Changing a nanobody's contacts with a Bacteroides endonuclease/exonuclease/phosphatase family protein

The target is an endonuclease/exonuclease/phosphatase family protein from Bacteroides, shown here as a sequence that may be one domain of it: MESNIEDYVFCATHQSLTPEDQFLAVPLIEKALQNVDKPIFMAGDMNSAPASAPQLELAKHFATLNDTTSYTFPADRPNRCIDYIYGYSKNGYRFDVQYRKVIEDTISSDHRPVQVIVQVKGK

The binder is a nanobody, and the run began from this sequence: QVQLVESGGGSVQAGGSLRLSCAASGYTDNIKVIAWFRQAPGKGDERVAVIEIDDGSTNYADSVKGRFTISQDNAKNTVYLQMNSLKPEDTALYYCASVTLSPDNILSFNWGQGTQVTVSS

Co-folded model of the target and the binder:
């Protein structure tokens, strides 16, 4: 049953998290969220490719909301996607992405911003 | 963003004690969890102790239960790891990490640079 439907807009910017930190972070995140009953998002530079082992592990717990075939790094001539927006999928909330874009901004950062507009559906 | 700085590391003989500190700064009101990890030479990283900031509940790795205690001082935005009955196998770089959840429901993960603990036999 859907209890809340809200539209969300996020822009991800560079925040570094090594691939090794992503494996360590997942169990800690699960503990932090075990009693949290609301839509949860995570965004930033994961410094790992979409099919890599860290991203596959994250995908067990989070829905990837951005288009990972749209490259984010380097900002001037992007050749890989290492910036992500996620919705936490283990607490019953679902995410219907209405719009995805990698913004062509070569000035603000060495990574291009990632934007999504998401409709959140309750549990 | 939250910044984390560890202190209190050093060298100690087996059977001794040390107290590590993890000082948090920045947007500390949103911290949900702080954990201590350690990285020993030739081993993967191990989660040692976890504290949930809101209710104070704790969890420990089996290898340190009964010897290590995690605690918090919210007035100082600091989490401590009291390490007693230290063994040479406790030798590692100890670092803390935080999980935050903003009022906008945005999750972040932060970690510090670490403090070295060396336990000699």
């Amino acid at each position: 049953m859907e209890s809340n439907i809200e539209d969300y807009v996020f822009c991800a910017t560079h925040q570094s998290l090594t691939p090794e930190d992503q494996f360590l972070a997942v169990p800690l995140i699960e503990k932090a969220l075990q009693n949290v009953d609301k839509p949860i998002f995570m965004a930033g530079d994961m410094n790992s490719a979409p099919a890599s082992a860290p991203q596959l592990e994250l995908a067990k717990h989070f829905a990837t909301l951005n288009d990972t075939t749209s490259y984010t790094f380097p900002a001037d001539r992007p050749n890989r996607c290492i910036d992500y927006i996620y919705g936490y999928s283990k607490n019953g909330y679902r995410f219907d992405v209405q719009y995805r874009k990698v913004i062509e901004d070569t000035i603000s950062s060495d990574h291009r911003p990632v934007q999504v507009i998401v409709q959140v559906k309750g549990k | 963003q939250v910044q984390l700085v560890e202190s209190g590391g050093g060298s100690v003989q087996a059977g001794g004690s040390l107290r590590l500190s993890c000082a948090a700064s920045g947007y500390t009101d949103n911290i949900k969890v702080i954990a201590w990890f350690r990285q020993a030479p030739g081993k993967g990283d191990e989660r040692v102790a976890v504290i949930e900031i809101d209710d104070g509940s704790t969890n420990y790795a089996d290898s340190v239960k009964g010897r290590f205690t995690i605690s918090q001082d919210n007035a100082k935005n600091t989490v401590y790891l009291q390490m007693n009955s230290l063994k040479p196998e406790d030798t590692a770089l100890y670092y803390c990490a935080s999980v935050t959840l903003s009022p906008d429901n945005i999750l972040s993960f932060n970690w510090g640079q670490g403090t070295q603990v060396t336990v000699s036999s």

Structures and outcomes alike were computed, not measured, so every statement about binding below is a prediction.

The first mutant carried N59W, in CDR2 (binder residues are counted straight along the chain, not by an antibody scheme). It scored level with the working design, meaning the best design so far, here the starting nanobody. N59 had only grazed the target's K31, and W59 made no lasting contact at all. A large aromatic ring therefore gained nothing here, probably because there was little within reach for it to cover. The working design kept N59.

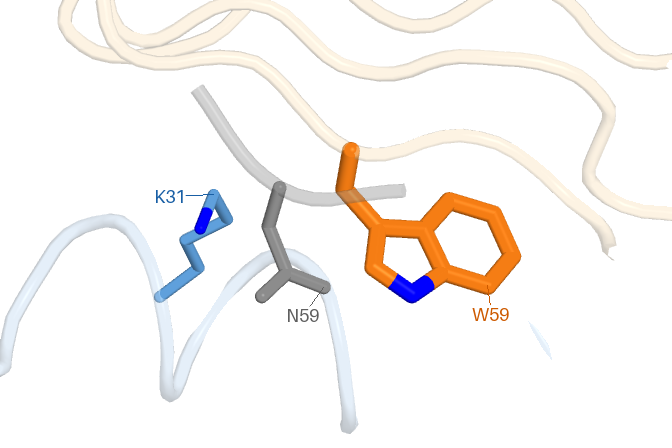
Close-up of N59W near the target's K31, with the old side chain in gray, the new one in orange and the target in blue. The close-ups each come from a single predicted structure, whose polar contacts are dashed; the description keeps to bonds found in a majority of the models.

The next mutant tested L101F, in CDR3. Its score fell below that of the working design. L101 had rested against the target's I40, a nonpolar contact. The model could not place F101 with confidence, so its own contacts can't be read. Phenylalanine is just as greasy but bulkier, and size may be what counted against it. L101 stayed.

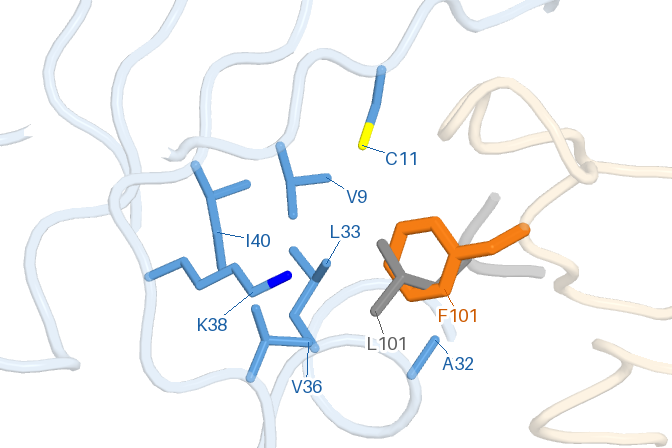
Close-up of L101F with the target's V9, C11, A32, L33, V36, K38 and I40.

At the same position, L101M followed. This mutant also scored below the working design. The contact at stake was again the one with I40, and again the new side chain had no reliable position. Methionine is nonpolar and close to leucine in size, so neither property explains the drop, and the contacts don't settle it. L101 was kept.

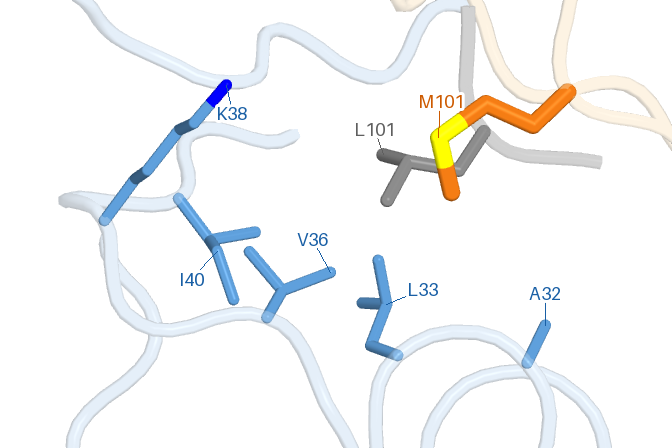
Close-up of L101M with the target's A32, L33, V36, K38 and I40.

Further along CDR3, L107M was tried. The working design outscored it. L107 sat among the target's I29, L33, M42 and F62, while its backbone paired with that of F41. Where M107 would go was uncertain. Methionine would keep the site nonpolar, so the loss may reflect a poorer fit of its longer, unbranched chain. L107 remained in place.

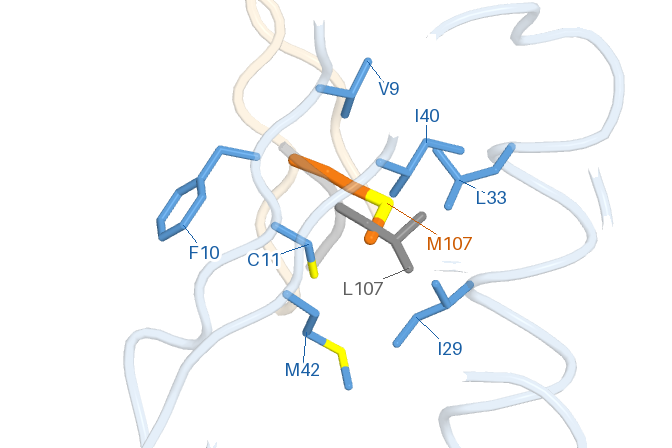
Close-up of L107M with the target's V9, F10, C11, I29, L33, I40 and M42.

V99K was the next replacement, also in CDR3. The mutant scored far below the working design. V99 had nestled against L28, I29 and A32 of the target, all nonpolar. No dependable placement was obtained for K99, but the likely problem is plain: the replacement put a positive charge where V99 had met only greasy side chains. The working design kept V99.

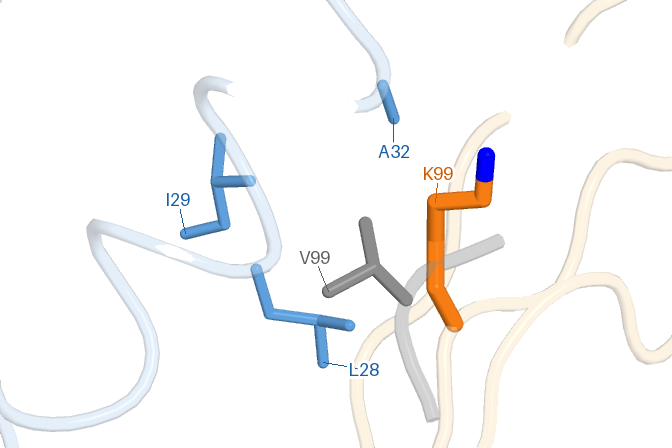
Close-up of V99K with the target's L28, I29 and A32.

In CDR2, V50F came next. Its score was about the same as the working design's. V50 touched the target's L28 and K31, and F50 touched the same two residues. The larger aromatic side chain was accommodated without reaching any new partner, which fits the flat result. The binder's D45 also came close to the target's D21, a pairing of like charges. V50 was retained.

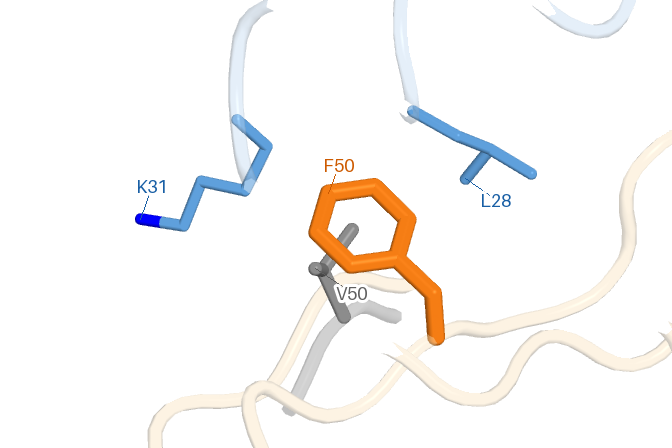
Close-up of V50F with the target's L28 and K31.

N105T, in CDR3, was the following replacement. This one scored below the working design. N105 was a busy residue: it hydrogen-bonded to the target's K38, its side chain hydrogen-bonded to the backbone of P39, it lay against both residues, and its backbone paired with that of F41. T105 had no trustworthy position. Threonine is polar too, but shorter, and may not reach the same partners. N105 was kept.

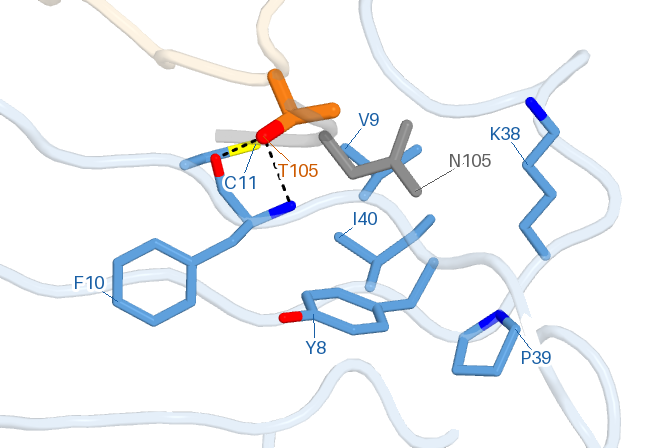
Close-up of N105T with the target's Y8, V9, F10, C11, K38, P39 and I40.

L107N returned to the position where methionine had been tried. The mutant landed far below the working design. The surroundings were the same, I29, L33, M42 and F62, and N107 could not be confidently placed among them. A polar amide is likely to be costly to bury among nonpolar side chains, which would explain a heavier loss than methionine's. L107 stayed.

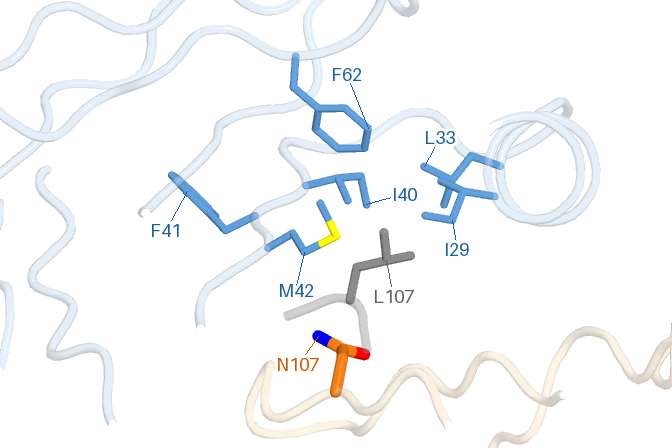
Close-up of L107N, laid onto the earlier design's pose, with the target's I29, L33, I40, F41, M42 and F62.

Two replacements then came together, N105G/L107R. The pair scored far below the working design. At 105, glycine removed the side chain that had bonded to the backbone of P39; at 107, arginine brought a charge to a nonpolar site. Either could plausibly do harm, but neither new residue had a reliable pose, and the double mutant can't divide the blame. Both original residues were kept.

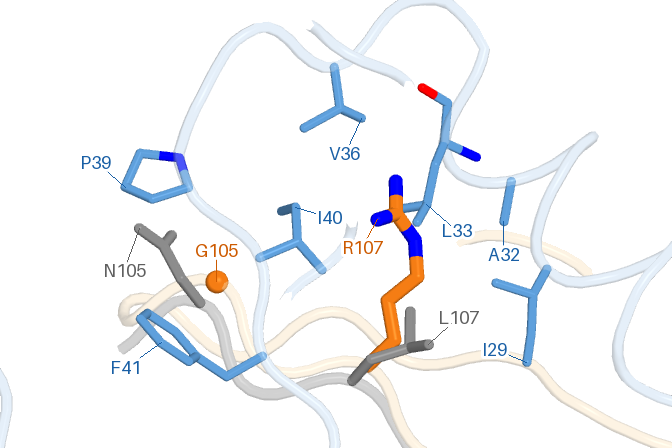
Close-up of N105G/L107R, laid onto the earlier design's pose, with the target's I29, A32, L33, V36, P39, I40 and F41.

L101I was the third replacement tried at position 101. It scored above the working design and was carried forward. I101 rested against the target's L33, where L101 had touched I40, and the binder's N105 took up the contact with I40. Isoleucine matches leucine in size and greasiness, so the gain probably comes from its different branching, which seems to suit this nonpolar patch. From here on, the working design contained I101.

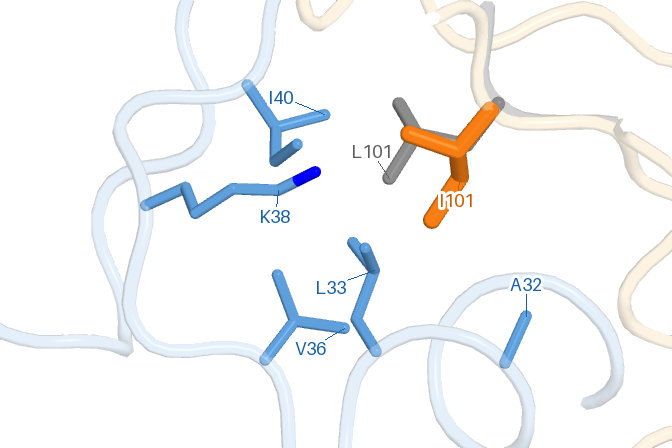
Close-up of L101I with the target's A32, L33, V36, K38 and I40.

With I101 in place, N105E was tested. The mutant scored far below the working design. N105 still bonded to K38 and to the backbone of P39, and now lay against I40 as well. On charge alone, a glutamate beside the positive K38 might be expected to help, yet E105 had no confident placement. One reading is that the charge was unwelcome next to I40 and could not replace what the neutral amide did. N105 stayed.

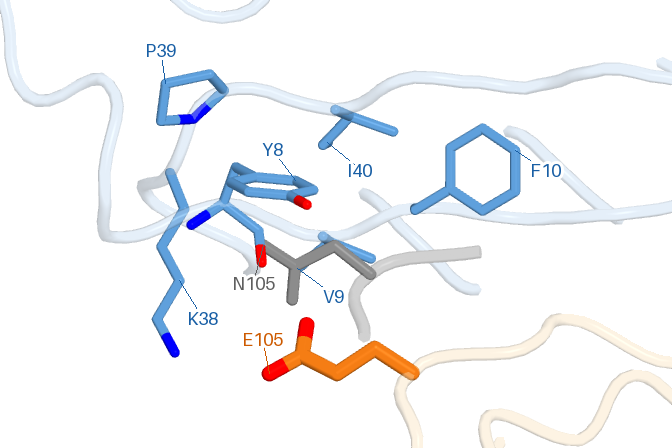
Close-up of N105E with the target's Y8, V9, F10, K38, P39 and I40.

N105Y followed at the same site. It, too, scored below the working design. This time the new contacts could be read: Y105 lay against K38 and P39 and kept the backbone pairing with F41. What disappeared were the hydrogen bonds to K38 and to the backbone of P39, along with the contact to I40. The ring's extra surface apparently did not make up for those losses. N105 was retained.

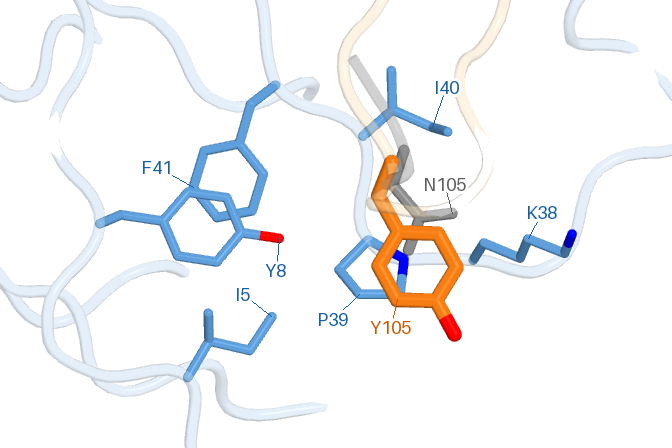
Close-up of N105Y with the target's I5, Y8, K38, P39, I40 and F41.

The next mutant joined two CDR3 replacements, D104R/F109L. It scored above the working design, and both were carried forward. Neither D104 nor R104 held a steady contact with the target. F109 had rested against L17, A25 and L28, with a backbone hydrogen bond to Q15; L109 touched A25 and I29 instead. Elsewhere, the binder's K32 gained contact with A32, while I101 lost L33 and N105 lost its hydrogen bond to K38. The contacts are a mixture of gains and losses that doesn't account for the improvement, and the credit can't be split between the two.

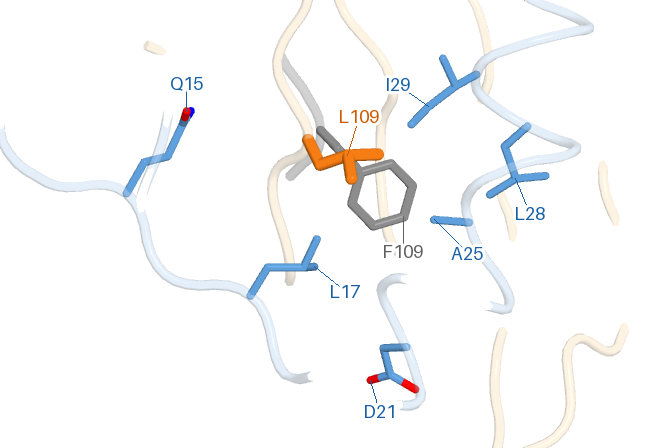
Close-up of F109L with the target's Q15, L17, D21, A25, L28 and I29.

Another pair came next, N105F/L109F, the second of which put back the earlier phenylalanine. This mutant scored far below the working design. N105 had held the backbone of P39 and lain against K38 and I40, while L109 had touched A25 and I29. Neither phenylalanine could be positioned with confidence. F105 can't supply the hydrogen bond that N105's side chain made, a likely part of the trouble, though the share of each replacement is unknown. N105 and L109 stayed.

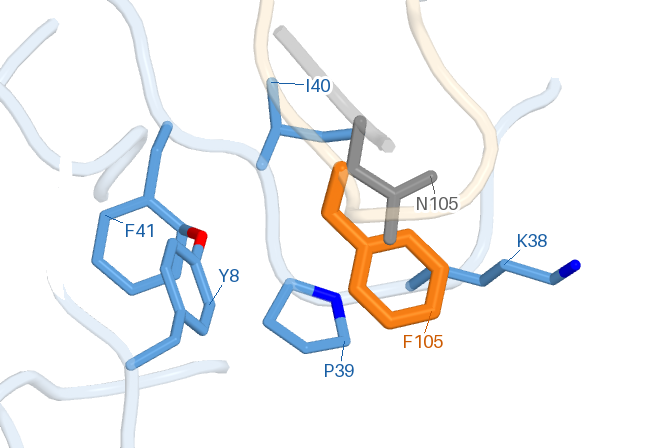
Close-up of N105F with the target's Y8, K38, P39, I40 and F41.

In CDR1, A35W was tried. The result was far below the working design. A35 is a small residue that fitted against the target's L28. W35 had no dependable pose, and sheer bulk is the simplest explanation, since a side chain of that size would need room that alanine never required. A35 was kept.

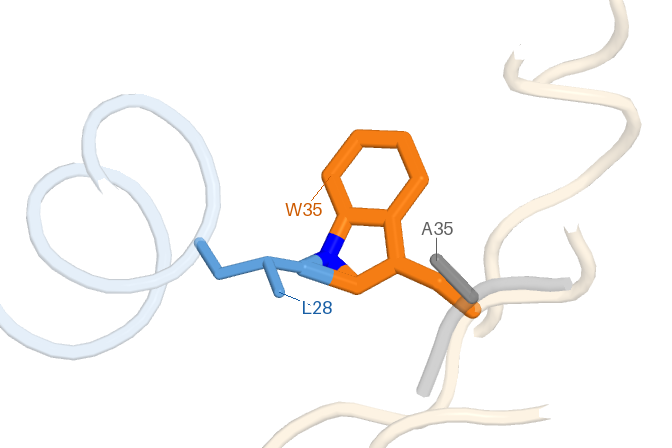
Close-up of A35W with the target's L28.

K32L/N105T combined a CDR1 replacement with one in CDR3. Together they scored far below the working design. K32 had touched the target's A32, and N105 had its usual contacts with K38, P39, I40 and F41. Neither new side chain was placed reliably. N105T had already scored lower by itself in the starting design, so it may well have contributed here, but what K32L did remains open. The working design kept K32 and N105.

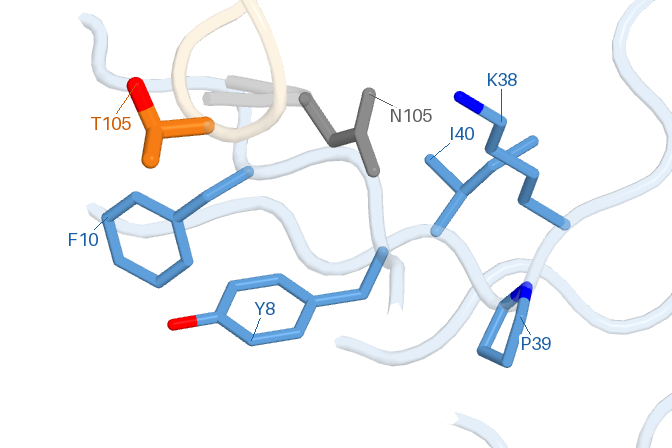
Close-up of N105T with the target's Y8, F10, K38, P39 and I40.

K32M then changed position 32 alone. This mutant scored above the working design and was carried forward. M32 itself only skimmed the target's A32 and V36, but an uncharged side chain may suit those nonpolar neighbors better than lysine. Other contacts shifted too: I101 regained L33 and added V36, and D45 returned to L24 and was no longer close to the like-charged D21. How much each change mattered can't be told.

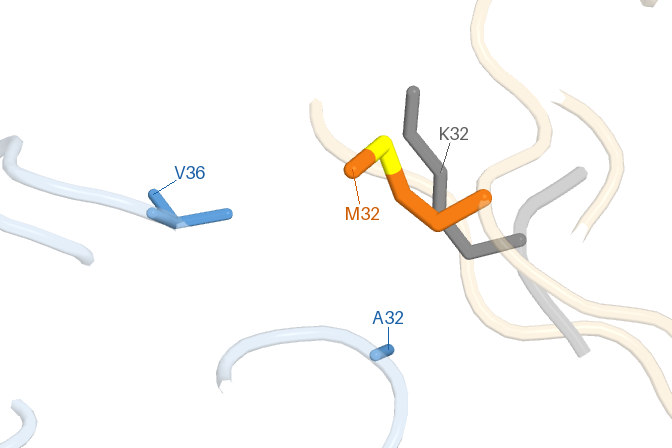
Close-up of K32M with the target's A32 and V36.

S108R, in CDR3, was the next replacement. It scored far below the working design. S108 had made only glancing contact with the target's Q15, and R108 made an equally slight one with A12. Such small differences don't explain so large a drop. A long, charged side chain may be a poor substitute for a small one here, but that is only a guess. S108 stayed.

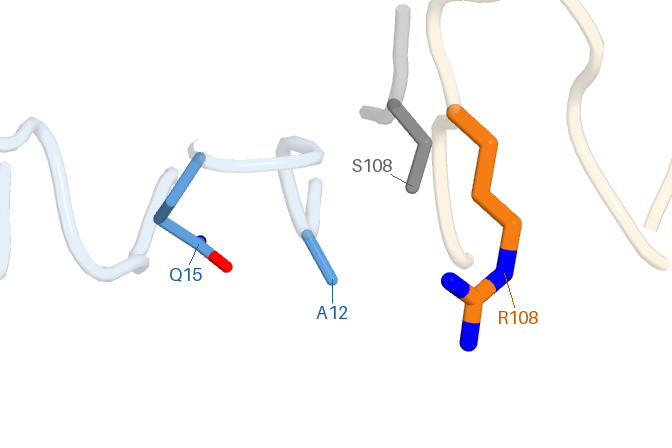
Close-up of S108R with the target's A12 and Q15.

The best design of the run therefore carries K32M, L101I, D104R and F109L, and it scored far above the starting nanobody, with a predicted interface of moderate confidence: QVQLVESGGGSVQAGGSLRLSCAASGYTDNIMVIAWFRQAPGKGDERVAVIEIDDGSTNYADSVKGRFTISQDNAKNTVYLQMNSLKPEDTALYYCASVTISPRNILSLNWGQGTQVTVSS

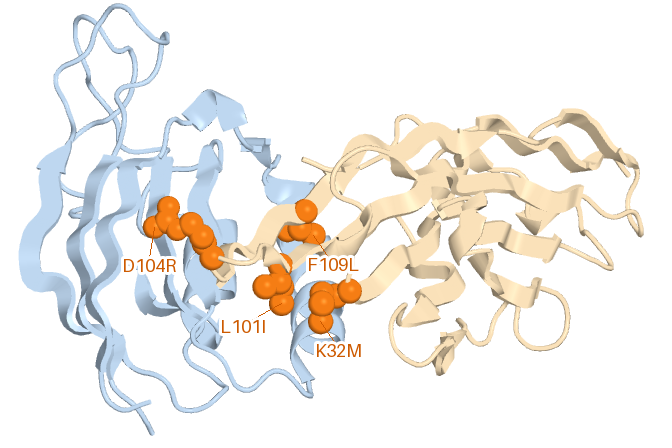
The whole final complex, with the target in pale blue, the binder in pale orange and the side chains that differ from the start as orange spheres.

What the predictions favor is a binder that sets a nonpolar core against the target's L28, I29, A32, L33, I40 and M42, with a polar anchor at K38 and P39. In this nanobody the core includes V99, I101 and L107. Position 99 favors valine over lysine, the only alternative tried. Position 101 favors isoleucine over leucine, and leucine over methionine or phenylalanine, so shape seems to matter there as well as greasiness. Position 107 favors leucine: methionine scored lower and asparagine much lower, and arginine failed in company with N105G.

The anchor is N105, which bonds to K38 and the backbone of P39. Threonine, tyrosine and glutamate all scored lower on their own, and glycine, phenylalanine and a second threonine did so in pairs. Asparagine, with its neutral amide, is the safest choice.

Position 35 should stay small, and position 108 does not favor arginine. Position 32 favors methionine over lysine, while leucine there was never tested alone. Leucine at 109 and arginine at 104 improved the score only as a pair, so their separate worth is uncertain. Positions 50 and 59 accepted larger aromatics without benefit. The things to avoid are charge or polarity in the nonpolar core, bulk at position 35, and trading N105's hydrogen bonds for extra surface.